User: The target is an aspartyl protease from Cyanobacteriota, possibly a single domain of it: MIHGYFGDEGQLFFEVELISADGLNMPVDTLLDTGFTGFMAINKQDLDALNWEFISEQRMRTAQGIKIFDIYLGKVILDNQEYEIPVYAGDQLTEILLGSRWLEFLPLVVNFQAGILTLG

The starting binder is a nanobody: QVQLVESGGGLAKPGGSLRLSCVATGTVSHIFLMGWYRQAPGKDRELVAEINEDGETNYADSVKGRFTISRDDAKNAVYLQMSDLKSEDTAVYYCNIVLLGVVGGRITLKQYWGQGTRVTVSS

Predicted starting complex, target first:
């Protein structure tokens, strides 16, 4: 189980670690976004340090029209566990997104009144 | 272990048709993505067609309207129906399958490639 924190506008943030292809662990903050149905989305500019393996290029419908995303084989540590997941990479992301696909495997608890935010 | 068995390649005339098949055998988990790539002599490997877990397809511009990708999840198979073949379609065609699995509570993502099947289009 990991503990998150609430942003000033009620965002749900969790810290996870990205693992580069060279084995470097890089802690990052992620925004939980249940409107993104994958595991993780990241800005393409952040890929240089990761050297992850490219899998595919896919078109996706967004609120801003059809956008092209690259999919990479990513490695992350969440709750001291290593996961290999498809990571979507796009040009217009200002946050690293943690998507709802994780909730198929990890319970989410959100209680603003008690200040509780946990994943796992 | 997962093994990919490709078939259906061979010689075709311009305007002809071929159907490529690829069957995944072994411990086949959830199929995240399936596709076909090709490599002509002296060229880089390029995407031909792919189909994701939701059944959405993506085609290279050079094959749109001529090639159709499909999947059969019961057989763990992907197919490429190639019609109106052109000499530019001559290449080795490679099956690609990406599996999303859960092993010991851990999510895994693994990519597999076939050994290739040759398609030759000549008069």
């Amino acid at each position: 189980m990991i503990h998150g924190y609430f942003g000033d506008e009620g965002q749900l943030f969790f810290e996870v670690e990205l693992i580069s292809a060279d084995g470097l662990n890089m802690p990052v903050d992620t925004l939980l976004d249940t409107g993104f149905t994958g595991f993780m989305a990241i800005n393409k500019q952040d890929l240089d340090a990761l050297n992850w393996e490219f899998i595919s290029e896919q078109r996706m419908r967004t609120a801003q029209g059809i956008k092209i995303f690259d999919i990479y084989l990513g490695k992350v540590i969440l709750d001291n566990q290593e996961y290999e997941i498809p990571v979507y990479a796009g040009d217009q992301l200002t946050e690293i997104l943690l998507g709802s696909r994780w909730l198929e495997f990890l319970p989410l608890v959100v209680n603003f009144q008690a200040g509780i935010l946990t994943l796992g | 272990q997962v093994q990919l068995v490709e078939s259906g390649g061979g010689l075709a005339k311009p305007g002809g048709s071929l159907r490529l098949s690829c069957v995944a055998t072994g411990t086949v988990s959830h199929i995240f993505l399936m596709g076909w790539y090709r490599q002509a002599p002296g060229k880089d490997r390029e995407l031909v067609a792919e189909i994701n877990e939701d059944g959405e397809t993506n085609y290279a511009d050079s094959v749109k309207g001529r090639f159709t990708i499909s999947r059969d999840d019961a057989k763990n198979a992907v197919y490429l129906q190639m019609s109106d073949l052109k000499s530019e379609d001559t290449a080795v065609y490679y099956c690609n399958i990406v599996l999303l699995g859960v092993v010991g509570g851990r999510i895994t993502l693994k990519q597999y490639w076939g050994q290739g099947t040759r398609v030759t289009v000549s008069s």

Where do they meet?

Model: The site spans target strands around Ile55 to Arg59, Ile71 to Leu73 and Gln81 to Tyr88, loop residues including Phe39 and Glu53, and helical Arg101, Trp102 and Phe105. All three of the nanobody's binding loops, the CDRs, take part. Numbering runs sequentially along each chain, without an antibody scheme. All structures and binding effects here are computed predictions, not measurements.

User: The first round is V102G. Val102, in CDR3, rests against target Phe105. Would this be expected to raise or lower binding?

Model: Lower it, most likely. Glycine makes no lasting contact, so the loop probably misses valine's hydrophobic cover over the aromatic ring. The starting design remains the current lead.

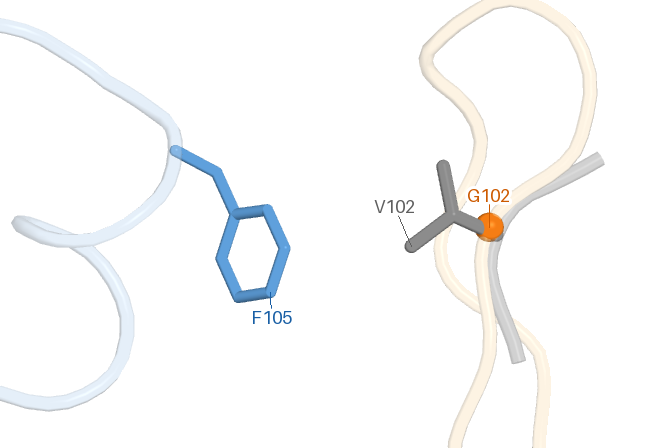
V102G beside target Phe105, with the old side chain gray, the new one orange and target residues blue. Only one of the repeated predictions is pictured each time, with dashes for its possible hydrogen bonds; the discussion ignores those that don't recur across predictions.

User: Arg106, in CDR3, forms a salt bridge with target Glu82 and hydrogen-bonds to its backbone. Would R106V count as affinity-maturing?

Model: Yes, it is predicted to mature affinity. Valine gives up those bonds and sits against target Gln81. Its branched side chain favors an extended backbone, which may help the neighboring binder residues pair with the target strand. R106V joins the current lead.

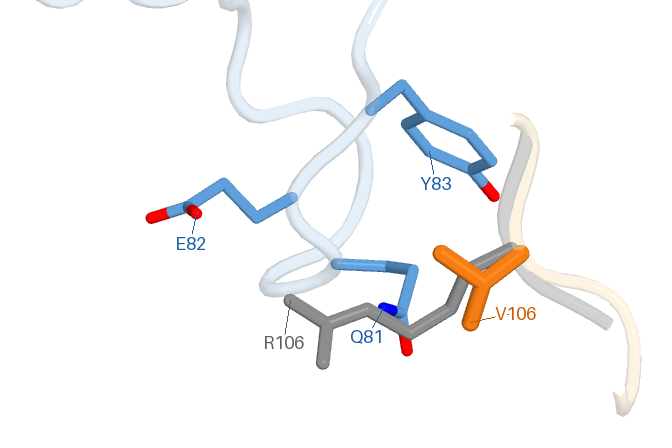
R106V with target Gln81, Glu82 and Tyr83.

User: Gly105, next door, only grazes target Tyr83. Would you expect G105P to loosen the hold?

Model: Yes, the modelled hold loosens. Proline brushes target Gln81 and Tyr83, while binder Val106 loses target Gln81 and binder Ile107 loses target Ile85. The rigid ring probably distorts the loop, so glycine stays.

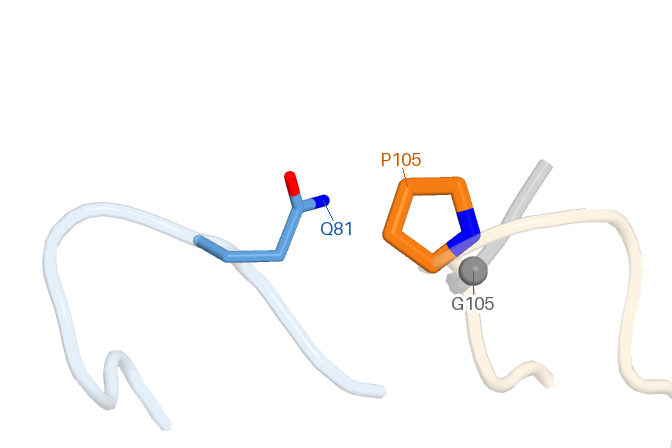
G105P near target Gln81.

User: Leu100, in CDR3, lies against target Phe39. What consequence does L100A have for binding?

Model: Predicted binding becomes much weaker, and no reliable bound arrangement emerges. Alanine is probably too short to cover the phenylalanine ring. Leucine is kept.

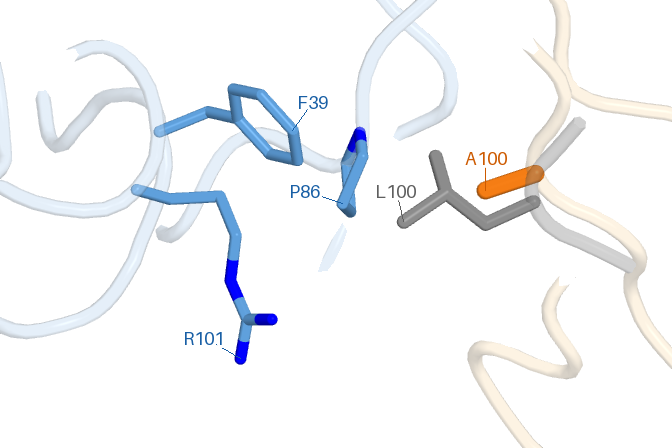
L100A with target Phe39, Pro86 and Arg101.

User: Val98, also in CDR3, just skims target Ile55. Would the V98A variant bind less well than the current lead?

Model: Yes, far less well in the prediction. Alanine has no stable target contact. Binder His30 and Thr108 pick up target Arg101 and Glu84 respectively, but binder Val106 loses target Gln81, and binder Leu109 slips off target Ile55 and Glu84. Valine, which stays, may be bracing CDR3.

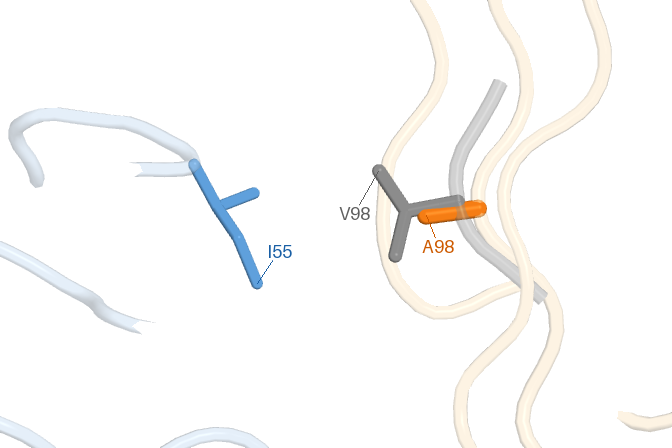
V98A beside target Ile55.

User: Leu33, in CDR1, lightly touches target Ile55, Ser56 and Gln58. With L33F, is binding tightened or loosened?

Model: Greatly loosened, by the look of the model. The ring presses against those residues and target Ile71, while binder Phe32 loses its own contact with Ile71. The space seems too tight for an aromatic side chain, and leucine remains.

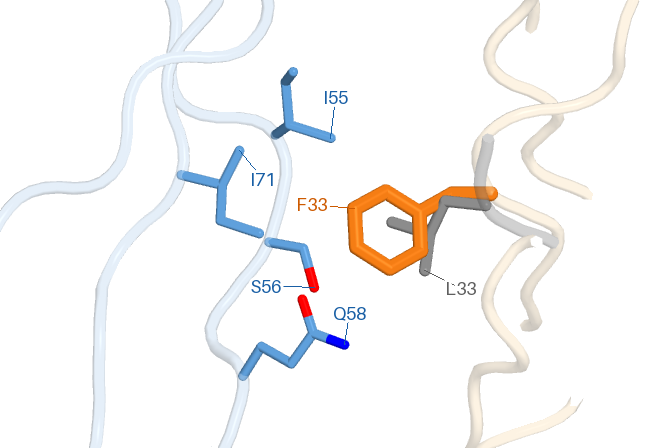
L33F among target Ile55, Ser56, Gln58 and Ile71.

User: The next round combines N52F and V98G. Asn52, in CDR2, grazes target Gln58, and Val98 skims target Ile55. Should the pair raise or lower binding?

Model: Lower it sharply, most likely. Phe52 meets target Gln58 and Ile71, binder Thr57 gains a backbone hydrogen bond to target Arg59, and Gly98 has no steady partner. Binder Val106 and Leu109 lose the same contacts as with V98A, which casts suspicion on V98G, though the effects cannot be separated. Neither is kept.

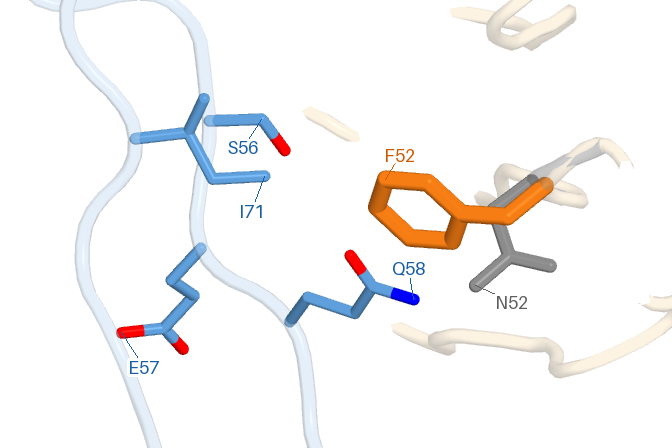
N52F with target Ser56, Glu57, Gln58 and Ile71.

User: Glu50, in CDR2, hydrogen-bonds to target Ser56. Would E50N be considered affinity-maturing?

Model: No, predicted affinity stays about flat. Asparagine bonds to target Ser56, Gln58 and the Glu57 backbone. Binder Phe32, Tyr37 and Asn52 also gain contacts with target Tyr88, Ser56 and Gln58 respectively. New hydrogen bonds at an exposed site may merely replace bonds to water. The current lead keeps glutamate.

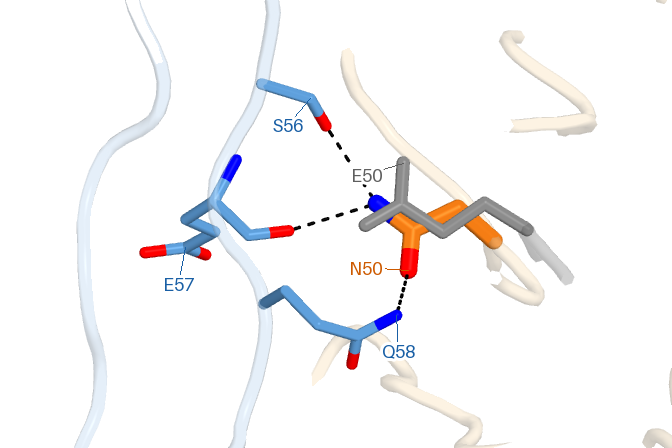
E50N with target Ser56, Glu57 and Gln58.

User: Leu109, in CDR3, nestles among target Ile55, Leu73, Glu84, Ile85 and Pro86, and its backbone bonds to that of Glu84. Would you expect L109K to loosen the hold?

Model: Yes, the computed hold loosens drastically, leaving no trustworthy placement for the binder. Burying lysine's charge in this largely hydrophobic patch is probably too costly, even with a glutamate nearby. Leucine stays.

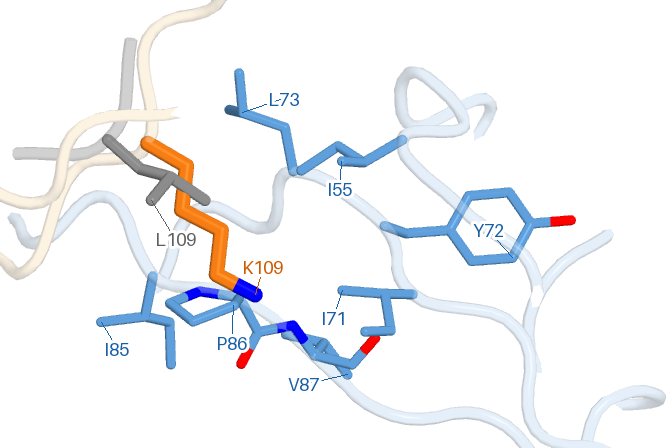
L109K, laid onto the earlier design's pose, near target Ile55, Leu73, Ile85 and Pro86.

User: Gln111, in CDR3, hydrogen-bonds to target Glu53. What does Q111R do to binding?

Model: Binding is predicted to become stronger. Arginine forms a salt bridge with target Glu53 and reaches the backbone of target Ile55. Elsewhere, binder Asn52 settles against target Gln58, and binder Leu109 leaves target Ile55. A long, positive side chain plausibly suits this acidic edge. Q111R joins R106V in the current lead.

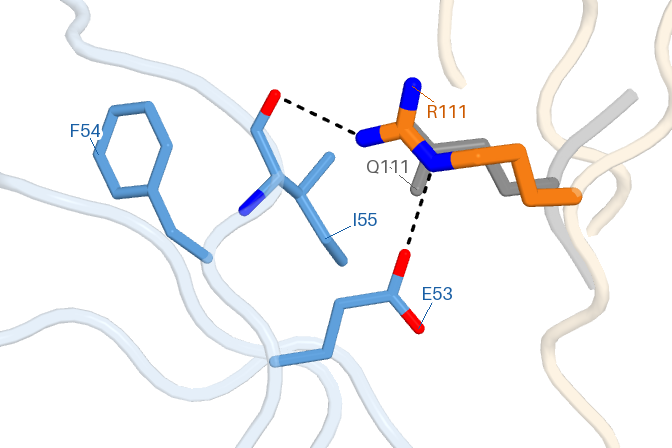
Q111R with target Glu53, Phe54 and Ile55.

User: Binder Asn58, in CDR2, makes only glancing contact with target Glu57. Would the N58K variant bind less well than the current lead?

Model: No, it should bind about as well. Lysine makes a salt bridge with target Glu57 and a hydrogen bond to its backbone, but solvent exposure and the cost of ordering a flexible side chain may cancel the benefit. The current lead is unchanged.

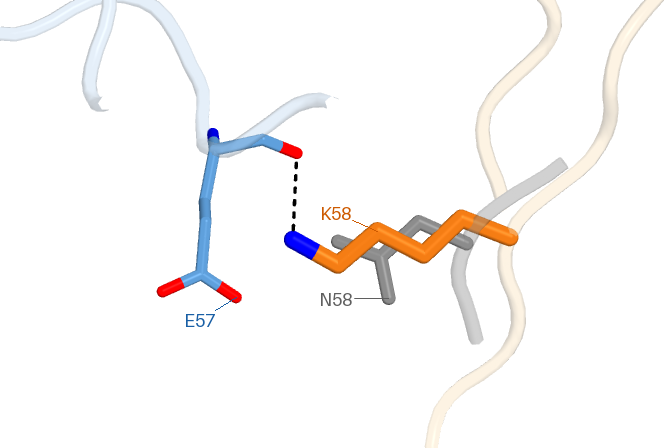
N58K beside target Glu57.

User: Now V106F with L109Y. Val106 touches target Gln81, while Leu109 contacts target Leu73, Glu84, Ile85 and Pro86 and pairs with the Glu84 backbone. Is binding tightened or loosened?

Model: Severely loosened, going by the prediction, with no dependable docking. Tyrosine may be too bulky and polar for leucine's niche, or phenylalanine may disturb the loop. Either could be responsible, and both are dropped.

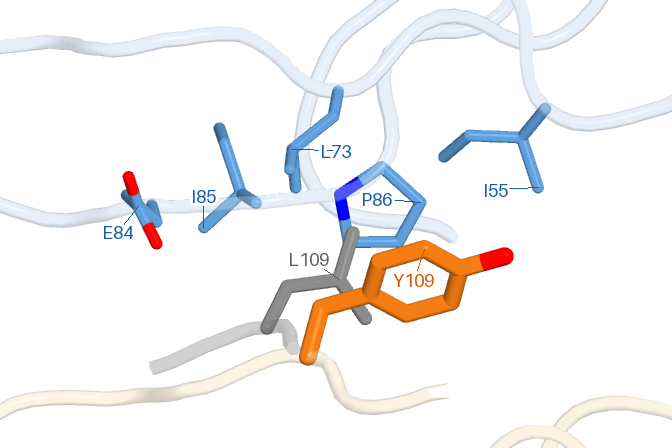
L109Y with target Ile55, Leu73, Glu84, Ile85 and Pro86.

User: Next come N52T and I107N. Asn52 lies against target Gln58 and hydrogen-bonds to it. Ile107, in CDR3, sits among target Phe39, Tyr83, Ile85, Trp102 and Phe105 and pairs with the Glu84 backbone. Would they raise or lower binding?

Model: Lower it greatly, in all likelihood, as the model finds no convincing complex. A polar amide in that aromatic pocket is the more obvious suspect, but N52T may contribute. Neither is carried forward.

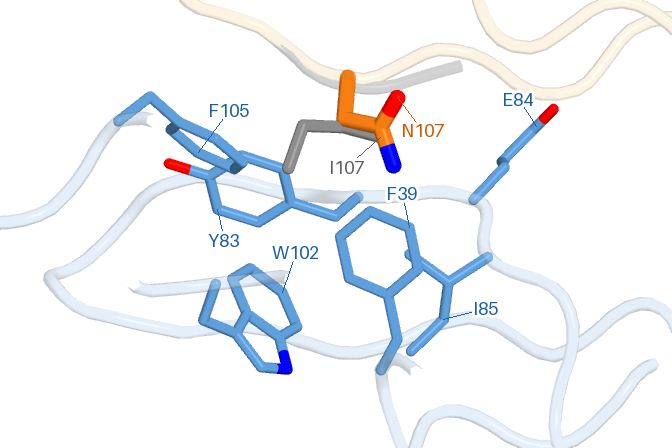
I107N among target Phe39, Tyr83, Glu84, Ile85, Trp102 and Phe105.

User: Back to binder Glu50 and its hydrogen bond with target Ser56. Would E50Q mature affinity?

Model: No, it erodes predicted affinity. Glutamine keeps that bond and adds one to the target Glu57 backbone. Binder Leu109 regains target Ile55, while binder Val106 loses target Gln81. These contacts do not explain the drop, and charge loss alone is unconvincing because asparagine is tolerated. Glutamate stays.

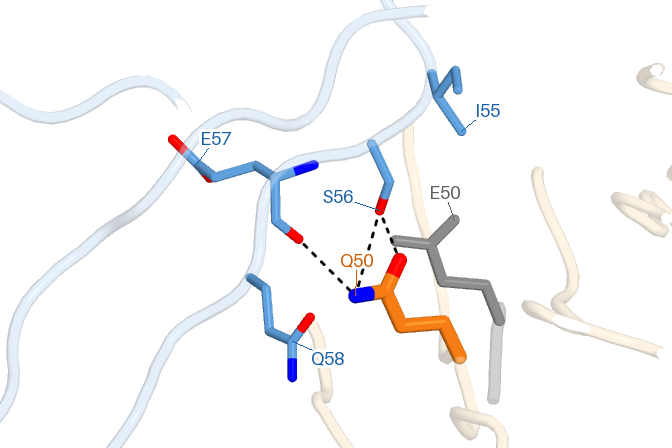
E50Q with target Ile55, Ser56, Glu57 and Gln58.

User: L33F returns, now alongside Arg111. Leu33 still only brushes target Ile55, Ser56 and Gln58. Would you expect it to loosen the hold here?

Model: Yes, the predicted hold again loosens greatly. The ring contacts target Ile55 and Ser56, and binder Arg111 adds a bond to the target Phe54 backbone. Binder Phe32 loses nothing this time, so its displacement cannot be the whole explanation. Crowding remains plausible, and leucine is retained.

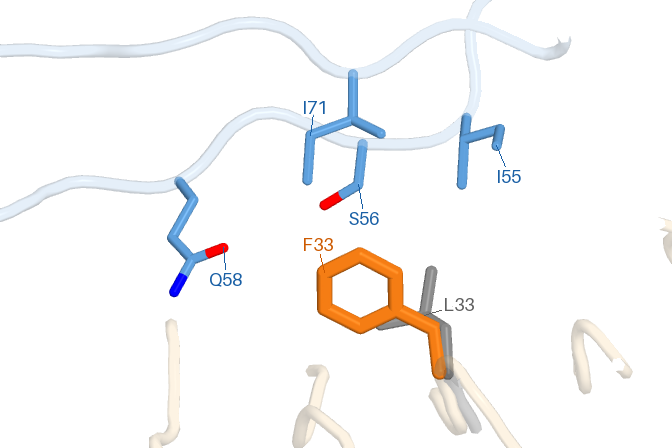
L33F with target Ile55, Ser56, Gln58 and Ile71.

User: What consequence do L100P and R111Q have together? Leu100 covers target Phe39, and Arg111 holds target Glu53 by a salt bridge and the Ile55 backbone by a hydrogen bond.

Model: Computed binding becomes far weaker, and the binder's position is uncertain. R111Q undoes an earlier gain, but designs with glutamine there do dock, so proline probably adds damage by removing leucine's reach and constraining the backbone. Neither is adopted.

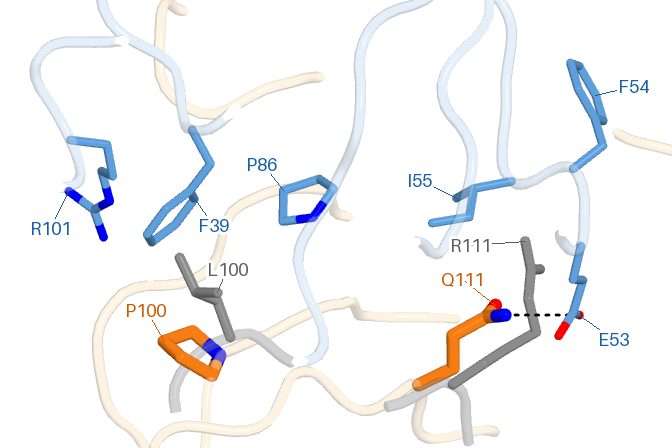
R111Q and L100P with target Phe39, Glu53, Phe54, Ile55, Pro86 and Arg101.

User: This round pairs M34A with N58K. Met34, in CDR1, has no regular target contact, and Asn58 grazes target Glu57. Would the variant bind less well than the current lead?

Model: No, it is predicted to bind better. Ala34 also stays clear of the target, and Lys58 bonds to the target Glu57 backbone without a salt bridge. Since N58K alone is neutral, M34A appears to matter, by itself or together with lysine. The contacts do not show why, though altered packing beneath CDR1 is possible. Both enter the current lead.

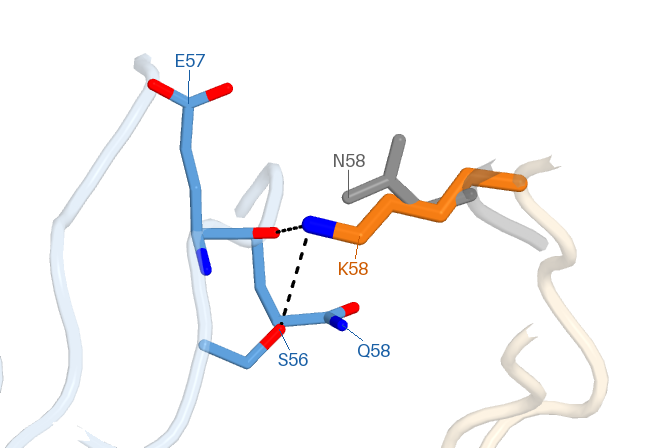
N58K with target Ser56, Glu57 and Gln58.

User: Which design comes out best overall?

Model: The one carrying M34A, N58K, R106V and Q111R. It has a confidently modelled interface and is predicted to bind far better than the start: QVQLVESGGGLAKPGGSLRLSCVATGTVSHIFLAGWYRQAPGKDRELVAEINEDGETKYADSVKGRFTISRDDAKNAVYLQMSDLKSEDTAVYYCNIVLLGVVGGVITLKRYWGQGTRVTVSS

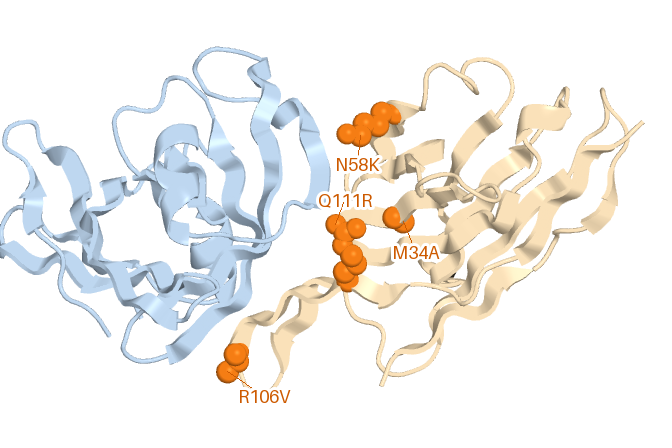
The whole final complex, with the target pale blue, the binder pale orange and side chains that differ from the start as orange spheres.

User: What does this target want from a binder?

Model: The predictions favor a hydrophobic CDR3 laid along the target strand at Glu84. Binder Ile107 fills the pocket of target Phe39, Tyr83, Ile85, Trp102 and Phe105, and binder Leu109 covers target Leu73, Ile85 and Pro86. Binder Leu100 and Val102 need enough nonpolar bulk to reach target Phe39 and Phe105 respectively. Around them, the binder is best served by valine at 98 and 106, flexible glycine at 105 and modestly sized leucine at 33, with its Phe32 against target Ile71 and Pro86.

At the rim, the models favor binder Arg111 opposite target Glu53, and the binder's own Glu53 keeps its salt bridge with target Arg101. Binder Glu50, Asn52 and Lys58 supply polar partners for target Ser56 to Gln58, although extra hydrogen bonds there bring no dependable gain. Binder Ala34 is favored in combination with Lys58.

On this evidence, avoid shrinking binder positions 98, 100 and 102, or placing phenylalanine at 33, glutamine at 50, proline at 105 or a charge at 109. Proline at 100, a polar residue at 107 and aromatics at 52, 106 or 109 also look risky, though each appears only in a paired mutation.